# Shaping a nanobody against a Streptomyces I36 peptidase inhibitor

The target is a Streptomyces protein of peptidase inhibitor family I36, possibly a single domain of it.

Target sequence: MKPRLLALVGATVMAILPLTTAQPASAATRCPQNYACSWTSANFEGTRRLQNNSSGCNPFSGRSVSNQTGRLITIYRDESCYGDRIDIRTGHYSANTPWRFKSVAVWG

Starting nanobody sequence: EVQLVESGGGVVQPGGSLRLSCAASGFTFSDYIMYWYRQAAGIERELIASIRSSGIAHYVDSVKGRFTISRDNSENTMYLQMNSLRAEDTGLYYCTALLAKGPYRPGRRDYYWGQGTLVTVSS

Folding the sequences together gives this model.
């Protein structure tokens, strides 16, 4: 893959430039498409946990979160999708949730 | 005293419809997010739908397009219209309420469950 790959590399000084926005883009790039990711620490640090995009309520804990599922998710303060909650639209993230979440609902 | 009373369950053939009701009392209904859960034999309760006081509703994949959650804040009642029922929809259906406002209190749960209403979908 010759010139187009080079053009991607060259043009991505800015176009591949999502690579230049490490802070917010690192949450998106460190979480695979079709997943939500949680981390044990704020700022997407510590142990990462993945949640696939199947709808339902699942255990999911952390202090930071990225939603790349293509769906709405809701993180909850307690297990089994109870307690305080925060909706996170696909493509969005929180580097420091106001509390440690313990579960997630993935919506269809 | 808080009460949630589910009704409307029954036996129905595949492809049929049922309408469940959840009558609530003992709290300010409009302050609560309402949920439907179901439990098939041998399985943990599963979340199927939610509805905010505003009427904004969300569904899991297994019911989206077939079930419609609604609420009437003046009647303190939530509903689940279930269409195109399948055998896998068989189970106990529970309503629950979660306080949407006010501070979180650790160790306290401001949510309630009814006894459930049985839905059986059999050929």
């Amino acid at each position: 893959m010759k010139p187009r790959l080079l053009a991607l590399v060259g043009a991505t000084v800015m176009a591949i430039l999502p690579l230049t926005t490490a802070q917010p883009a690192s949450a998106a790039t460190r979480c695979p498409q079709n997943y939500a990711c949680s981390w044990t620490s704020a700022n997407f640090e510590g142990t990462r946990r993945l949640q696939n995009n199947s709808s339902g309520c699942n255990p999911f804990s952390g202090r930071s979160v990225s939603n790349q599922t293509g769906r709405l998710i809701t993180i909850y303060r307690d297990e089994s999708c109870y307690g305080d909650r925060i909706d996170i639209r696909t493509g969005h993230y929180s580097a420091n949730t106001p509390w440690r979440f313990k579960s997630v609902a993935v919506w269809g | 005293e808080v009460q949630l009373v589910e009704s409307g369950g029954g036996v129905v053939q595949p492809g049929g419809s049922l309408r469940l009701s959840c009558a609530a009392s003992g709290f300010t209904f409009s302050d609560y997010i309402m949920y439907w859960y179901r439990q098939a034999a041998g399985i943990e309760r599963e979340l199927i739908a939610s509805i905010r006081s505003s009427g904004i509703a969300h569904y899991v994949d297994s019911v989206k397009g077939r079930f419609t959650i609604s609420r009437d804040n003046s009647e303190n009642t939530m509903y689940l219209q279930m269409n195109s029922l399948r055998a896998e929809d068989t189970g106990l259906y529970y309503c629950t309420a979660l306080l949407a406002k006010g501070p979180y209190r650790p160790g306290r749960r401001d949510y309630y469950w009814g006894q459930g209403t049985l839905v059986t979908v059999s050929s």

The site spans strands and loops, chiefly target Ser55 to Cys57, Arg71 to Asp87, and the terminal Trp107 and Gly108. Numbering is sequential along each chain, with no antibody scheme. All structures and binding effects here are computed, and none is measured. Each mutant is built on and compared with the parent sequence, the best design so far.

## CDR2 and the target surface facing it

Problem: Would Y59D strengthen the binder's grip?

Solution: No, it weakens the predicted grip. Binder Tyr59 makes a backbone-to-backbone hydrogen bond with target Gly108, whereas the mutant cannot be placed reliably. Aspartate has the same backbone, so the tyrosine ring may help position it.

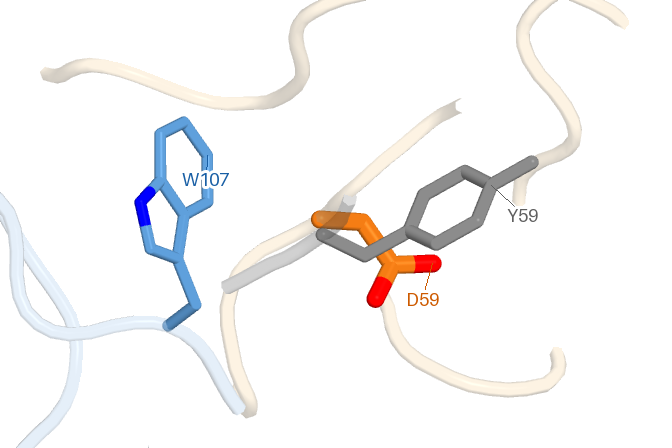
Y59D near target Trp107, with the old side chain gray, the new one orange and the target blue. These views use one predicted model apiece and draw its polar contacts as dashes; only those that persist from model to model count as bonds in the text.

Problem: How would you describe the impact of R52W?

Solution: Negative, by prediction. Binder Arg52 forms a salt bridge with target Asp87, despite lying near positively charged target Arg85. Tryptophan gives no dependable binding mode, suggesting that the bridge outweighs the repulsion.

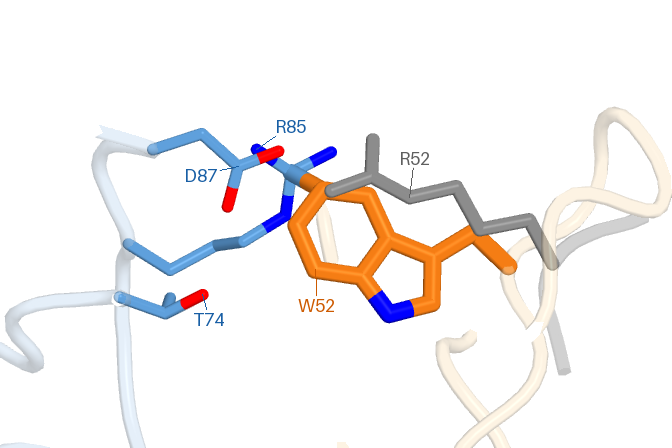
R52W with target Thr74, Arg85 and Asp87.

Problem: Gain, loss or no change from Y59L?

Solution: A predicted loss. The docking again becomes uncertain, including the backbone bond to target Gly108. Hydrophobicity alone apparently cannot substitute for binder Tyr59.

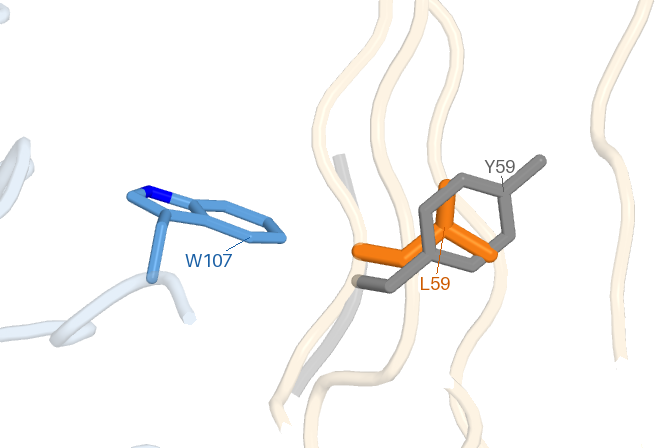
Y59L near target Trp107.

Problem: Would R52H with Y59W tighten the grip?

Solution: No, modelled binding weakens, and no clear arrangement emerges. Mostly neutral histidine is a poor partner for target Asp87, and tryptophan may disturb the backbone pairing with target Gly108. Either replacement could be responsible.

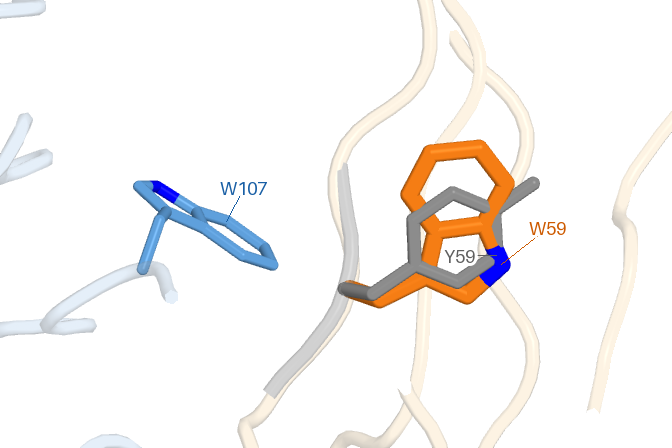
Y59W near target Trp107.

## CDR1 and CDR3 along the Tyr76 to Arg85 stretch of the target

Problem: What is the impact of I33T?

Solution: Positive, by prediction, and this mutant becomes the parent sequence. Binder Ile33 simply rests against target Arg85, while threonine hydrogen-bonds to it, probably a better match for a charged group. Binder Tyr111 also gains hydrogen bonds to target Asp78 and the Gly83 backbone, though binder Tyr104 leaves target Asp84.

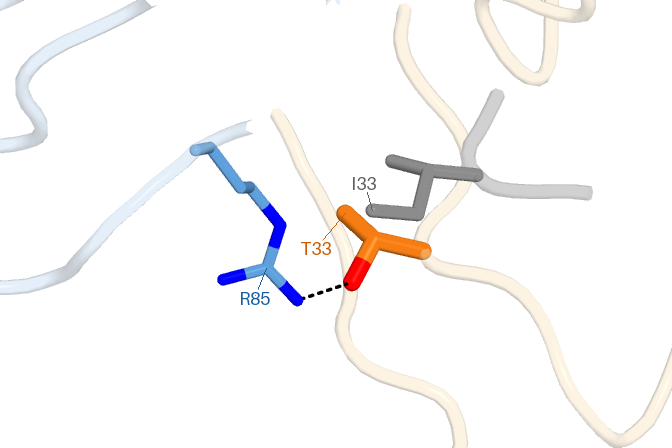
I33T beside target Arg85.

Problem: Gain, loss or no change from Y35I with L98F?

Solution: A large predicted loss. In the parent sequence, binder Tyr35 touches and hydrogen-bonds to target Tyr76, and binder Leu98 leans on target Tyr82. The mutant has no trustworthy placement. Isoleucine lacks the hydroxyl and phenylalanine may crowd the loop, but their effects cannot be separated.

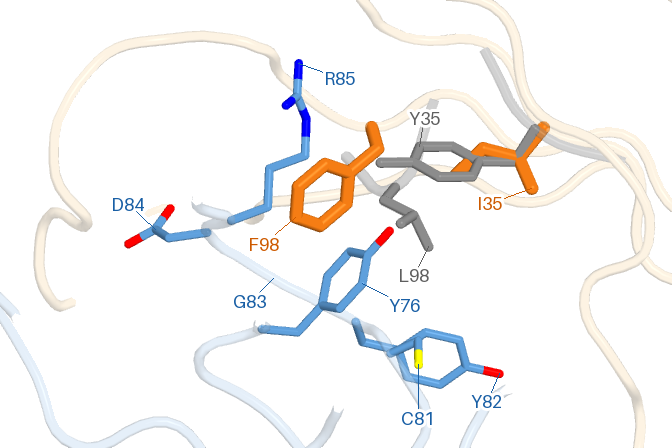
Y35I and L98F laid onto the earlier pose, near target Tyr76, Tyr82 and Arg85.

Problem: Would D31E strengthen the grip?

Solution: No, predicted binding weakens. Neither acid at binder position 31 holds a steady target contact. Binder Tyr35 loses its hydrogen bond to target Tyr76, so the effect may travel indirectly through CDR1.

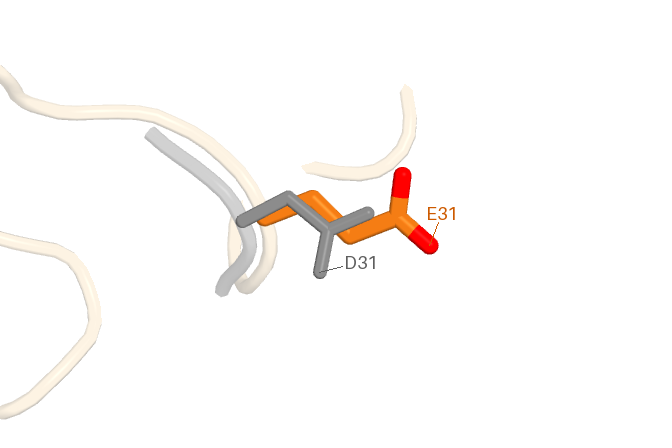
D31E, with no target residue close enough to draw.

Problem: How does A100Y affect binding?

Solution: Very negatively, in the model. Binder Ala100 has no lasting target contact, and tyrosine leaves the docking unresolved. The contacts offer no explanation, though this CDR3 may not accommodate a large ring.

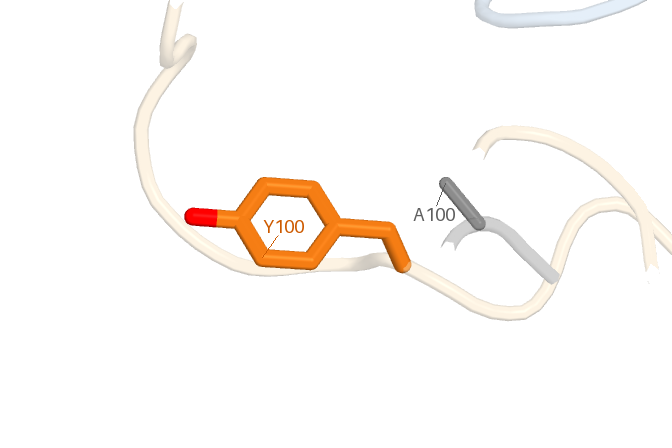
A100Y laid onto the earlier pose, with no target residue in drawing range.

## Packing around the target's aromatic residues

Problem: Gain, loss or no change from S50W with R109H?

Solution: A large computed loss, with no settled binding mode. Small binder Ser50 fits against target Trp107, while binder Arg109 has no steady partner. Crowding by the new tryptophan is plausible, but neither replacement is tested alone.

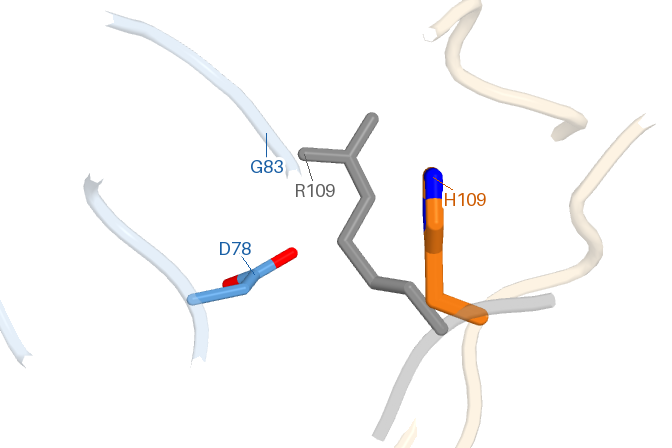
R109H laid onto the earlier pose, near target Asp78 and Gly83.

Problem: Would Y35F with Y111T improve the grip?

Solution: No, it is predicted to be far weaker, and the placement is unreliable. Phenylalanine lacks the hydroxyl that binder Tyr35 offers target Tyr76. Threonine probably cannot match the reach of binder Tyr111 across target Asp78, Tyr82 and Gly83. Both losses may matter.

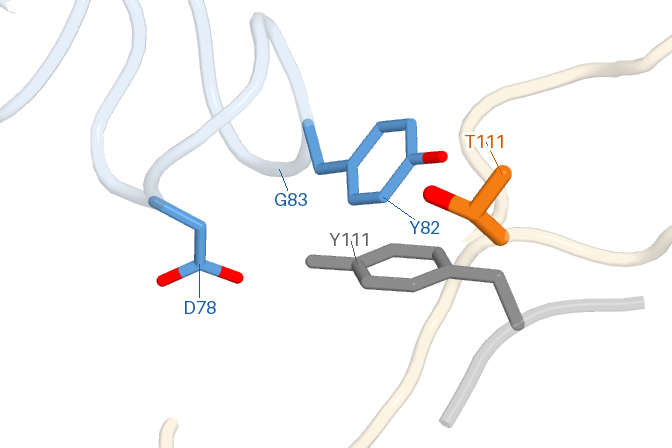
Y111T laid onto the earlier pose, near target Asp78, Tyr82 and Gly83.

Problem: How would you describe the impact of H58I with L98F?

Solution: Strongly negative, by prediction. Binder His58 lies against target Leu72 and Trp107, and binder Leu98 against target Tyr82, but the mutant finds no convincing fit. Both mutants carrying L98F fare badly, which casts suspicion on bulk there without clearing H58I.

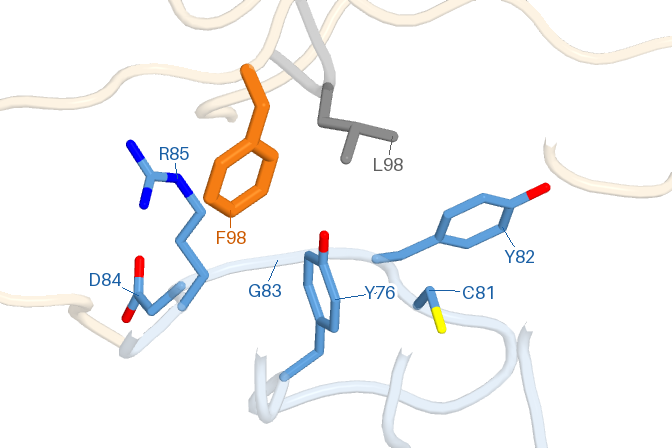
L98F laid onto the earlier pose, near target Tyr76, Tyr82 and Gly83.

## Target Arg85, Tyr76 and their neighbours

Problem: Gain, loss or no change from T33D?

Solution: Essentially no predicted change, so the parent sequence keeps Thr33. The hydrogen bond to target Arg85 becomes a salt bridge, and binder Arg52 gains a hydrogen bond to target Thr74. However, binder Tyr111 loses its bond to target Asp78 and its packing against Gly83, perhaps cancelling the benefit.

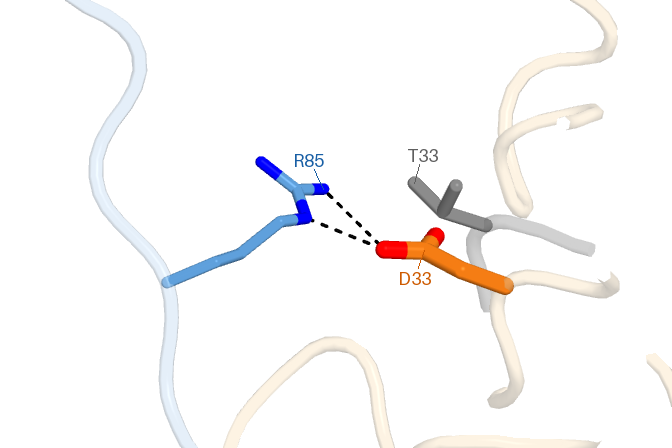
T33D beside target Arg85.

Problem: Would L98G strengthen the grip?

Solution: Yes, predicted binding strengthens greatly, and L98G joins I33T in the parent sequence. Leucine presses against target Tyr82, whereas glycine only grazes target Gly83, and binder Tyr111 loses its bond to that residue's backbone. These contacts do not explain the gain. Removing the side chain may relieve crowding or let CDR3 bend more favorably.

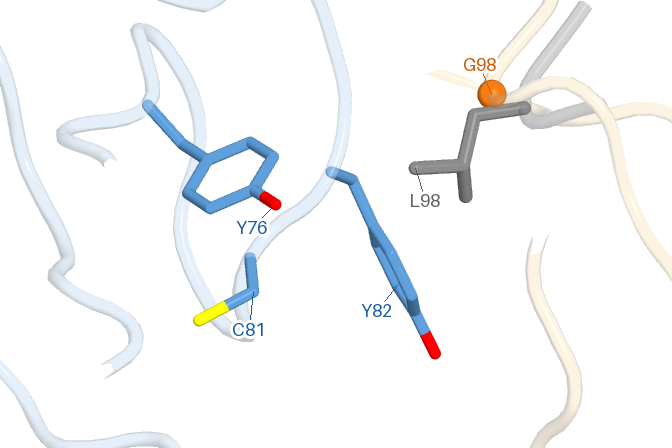
L98G with target Tyr76, Cys81 and Tyr82.

Problem: What is the impact of Y35M?

Solution: Strongly negative, in the model. Binder Tyr35 now hydrogen-bonds to target Tyr76 and Arg85 while resting against Tyr76. Methionine contacts target Tyr82 instead. Hydrogen bonds also vanish from binder Thr33 to target Arg85 and from binder Tyr37 to the target Cys81 backbone, suggesting that Tyr35 organizes its neighbours.

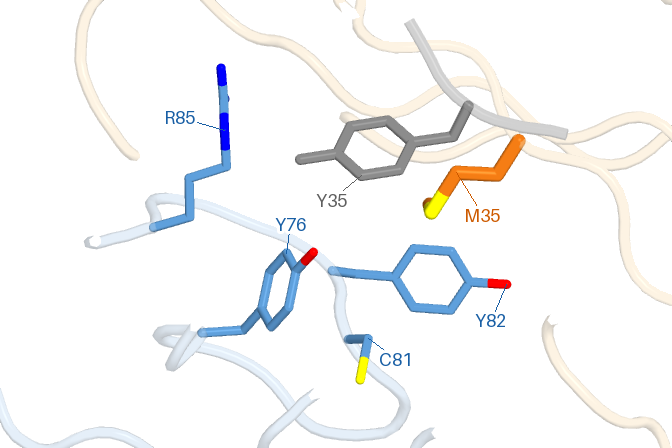
Y35M with target Tyr76, Cys81, Tyr82 and Arg85.

Problem: Gain, loss or no change from Y35R?

Solution: A large predicted loss. Arginine only brushes target Tyr76 and may be repelled by target Arg85. The binder shifts, and its Thr33, Asp61 and Tyr111 lose hydrogen bonds to target Arg85, Ser55 and Asp78, respectively.

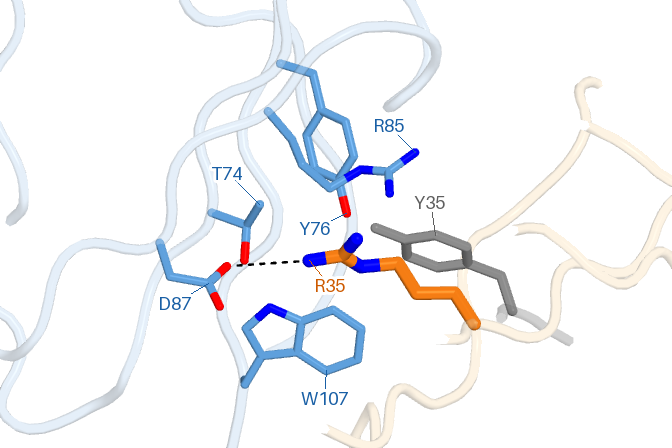
Y35R with target Tyr76, Arg85 and Asp87.

## The CDR1 and CDR3 rim

Problem: Would R109D tighten the grip?

Solution: No, the expected grip is weaker. Neither side chain at binder position 109 touches the target consistently, yet binder Tyr35 loses its bond to target Arg85. The cause is unclear, although an acid may be unwelcome near the target loop bearing Asp78.

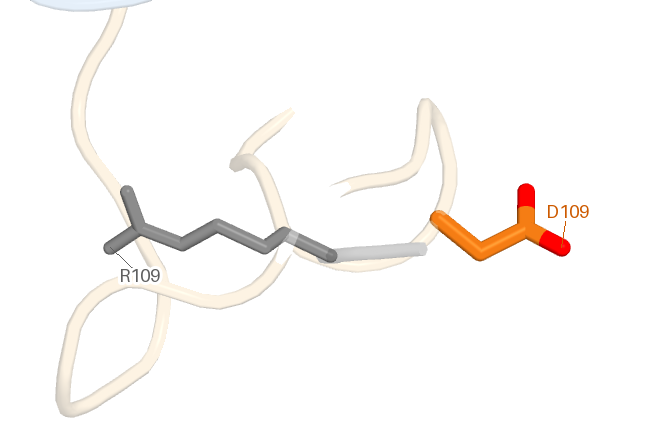
R109D, with the old binder laid onto the new pose and no target residue in drawing range.

Problem: How would you describe the impact of T33D with A100Y?

Solution: Positive, by prediction, and both enter the parent sequence. Binder Asp33 forms a salt bridge with target Arg85 in place of threonine's hydrogen bond and packing. Binder Tyr100 reaches target Asp78 and Gly83, where alanine had no steady contact. Binder Arg52 gains a hydrogen bond to target Thr74, while binder Tyr35 loses its bond to Arg85.

With binder Leu98 present, T33D alone is neutral and A100Y alone is very harmful in the predictions. Gly98 may now let the ring fit, but neither replacement is isolated in this background.

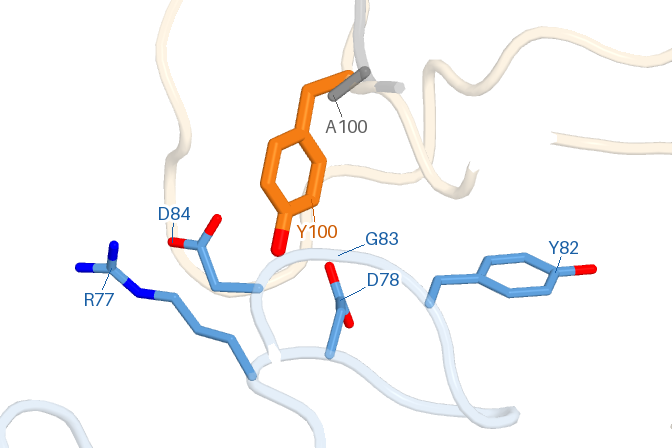
A100Y with target Arg77, Asp78, Tyr82, Gly83 and Asp84.

Problem: Gain, loss or no change from D31E on this parent sequence?

Solution: No appreciable predicted change, so binder Asp31 stays. Again neither acid engages the target steadily, and the contacts leave open why the earlier penalty disappears.

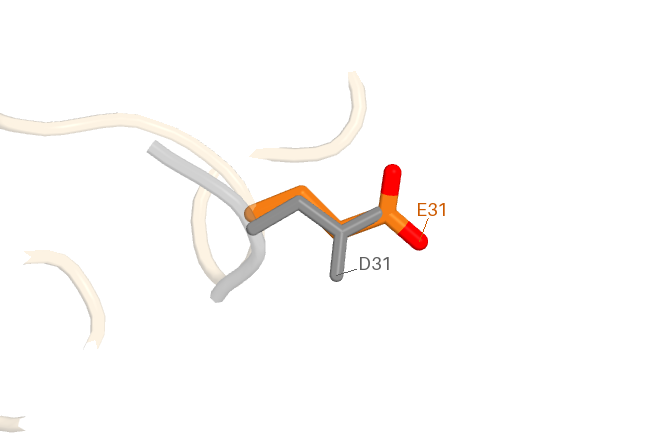
D31E, with no target residue close enough to draw.

## The whole interface

The best design carries I33D, L98G and A100Y. It is predicted to bind far better than the start, with a confidently modelled interface.

Final nanobody sequence: EVQLVESGGGVVQPGGSLRLSCAASGFTFSDYDMYWYRQAAGIERELIASIRSSGIAHYVDSVKGRFTISRDNSENTMYLQMNSLRAEDTGLYYCTAGLYKGPYRPGRRDYYWGQGTLVTVSS

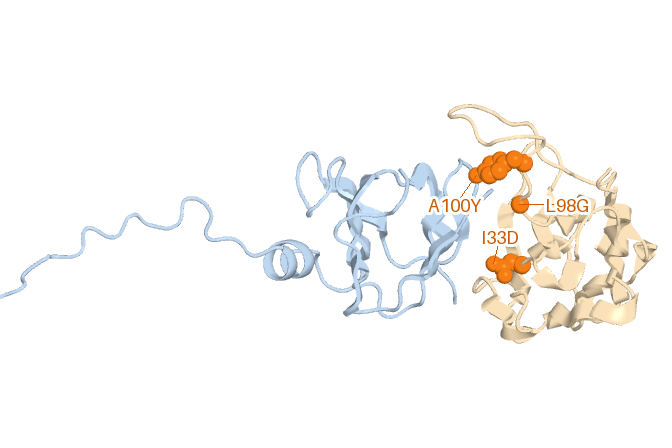
The final complex, with the target pale blue, the binder pale orange and side chains that differ from the start as orange spheres.

The predictions favor polar partners for the target's strands: binder Tyr35 against target Tyr76, binder Arg52 bridging to target Asp87, and aspartate or threonine at binder position 33 facing target Arg85. In CDR3 they favor glycine at 98 and, alongside it, tyrosines at 100 and 111 over the target loop from Asp78 to Gly83. Binder Arg109 adds a salt bridge to target Asp78 in the final model.

At the target's terminus, they favor keeping binder Tyr59 for the backbone pairing with Gly108. Binder Ser50 and His58 lie against target Trp107, though they, like Tyr111, are tested only in paired replacements.

The predictions argue against replacing binder Tyr35 or Tyr59, removing the positive charge at 52, reversing it at 109, or putting bulk at 98. A ring at 100 is favored only in the company of Gly98 and Asp33, so a replacement rejected on one parent sequence can deserve another look on the next.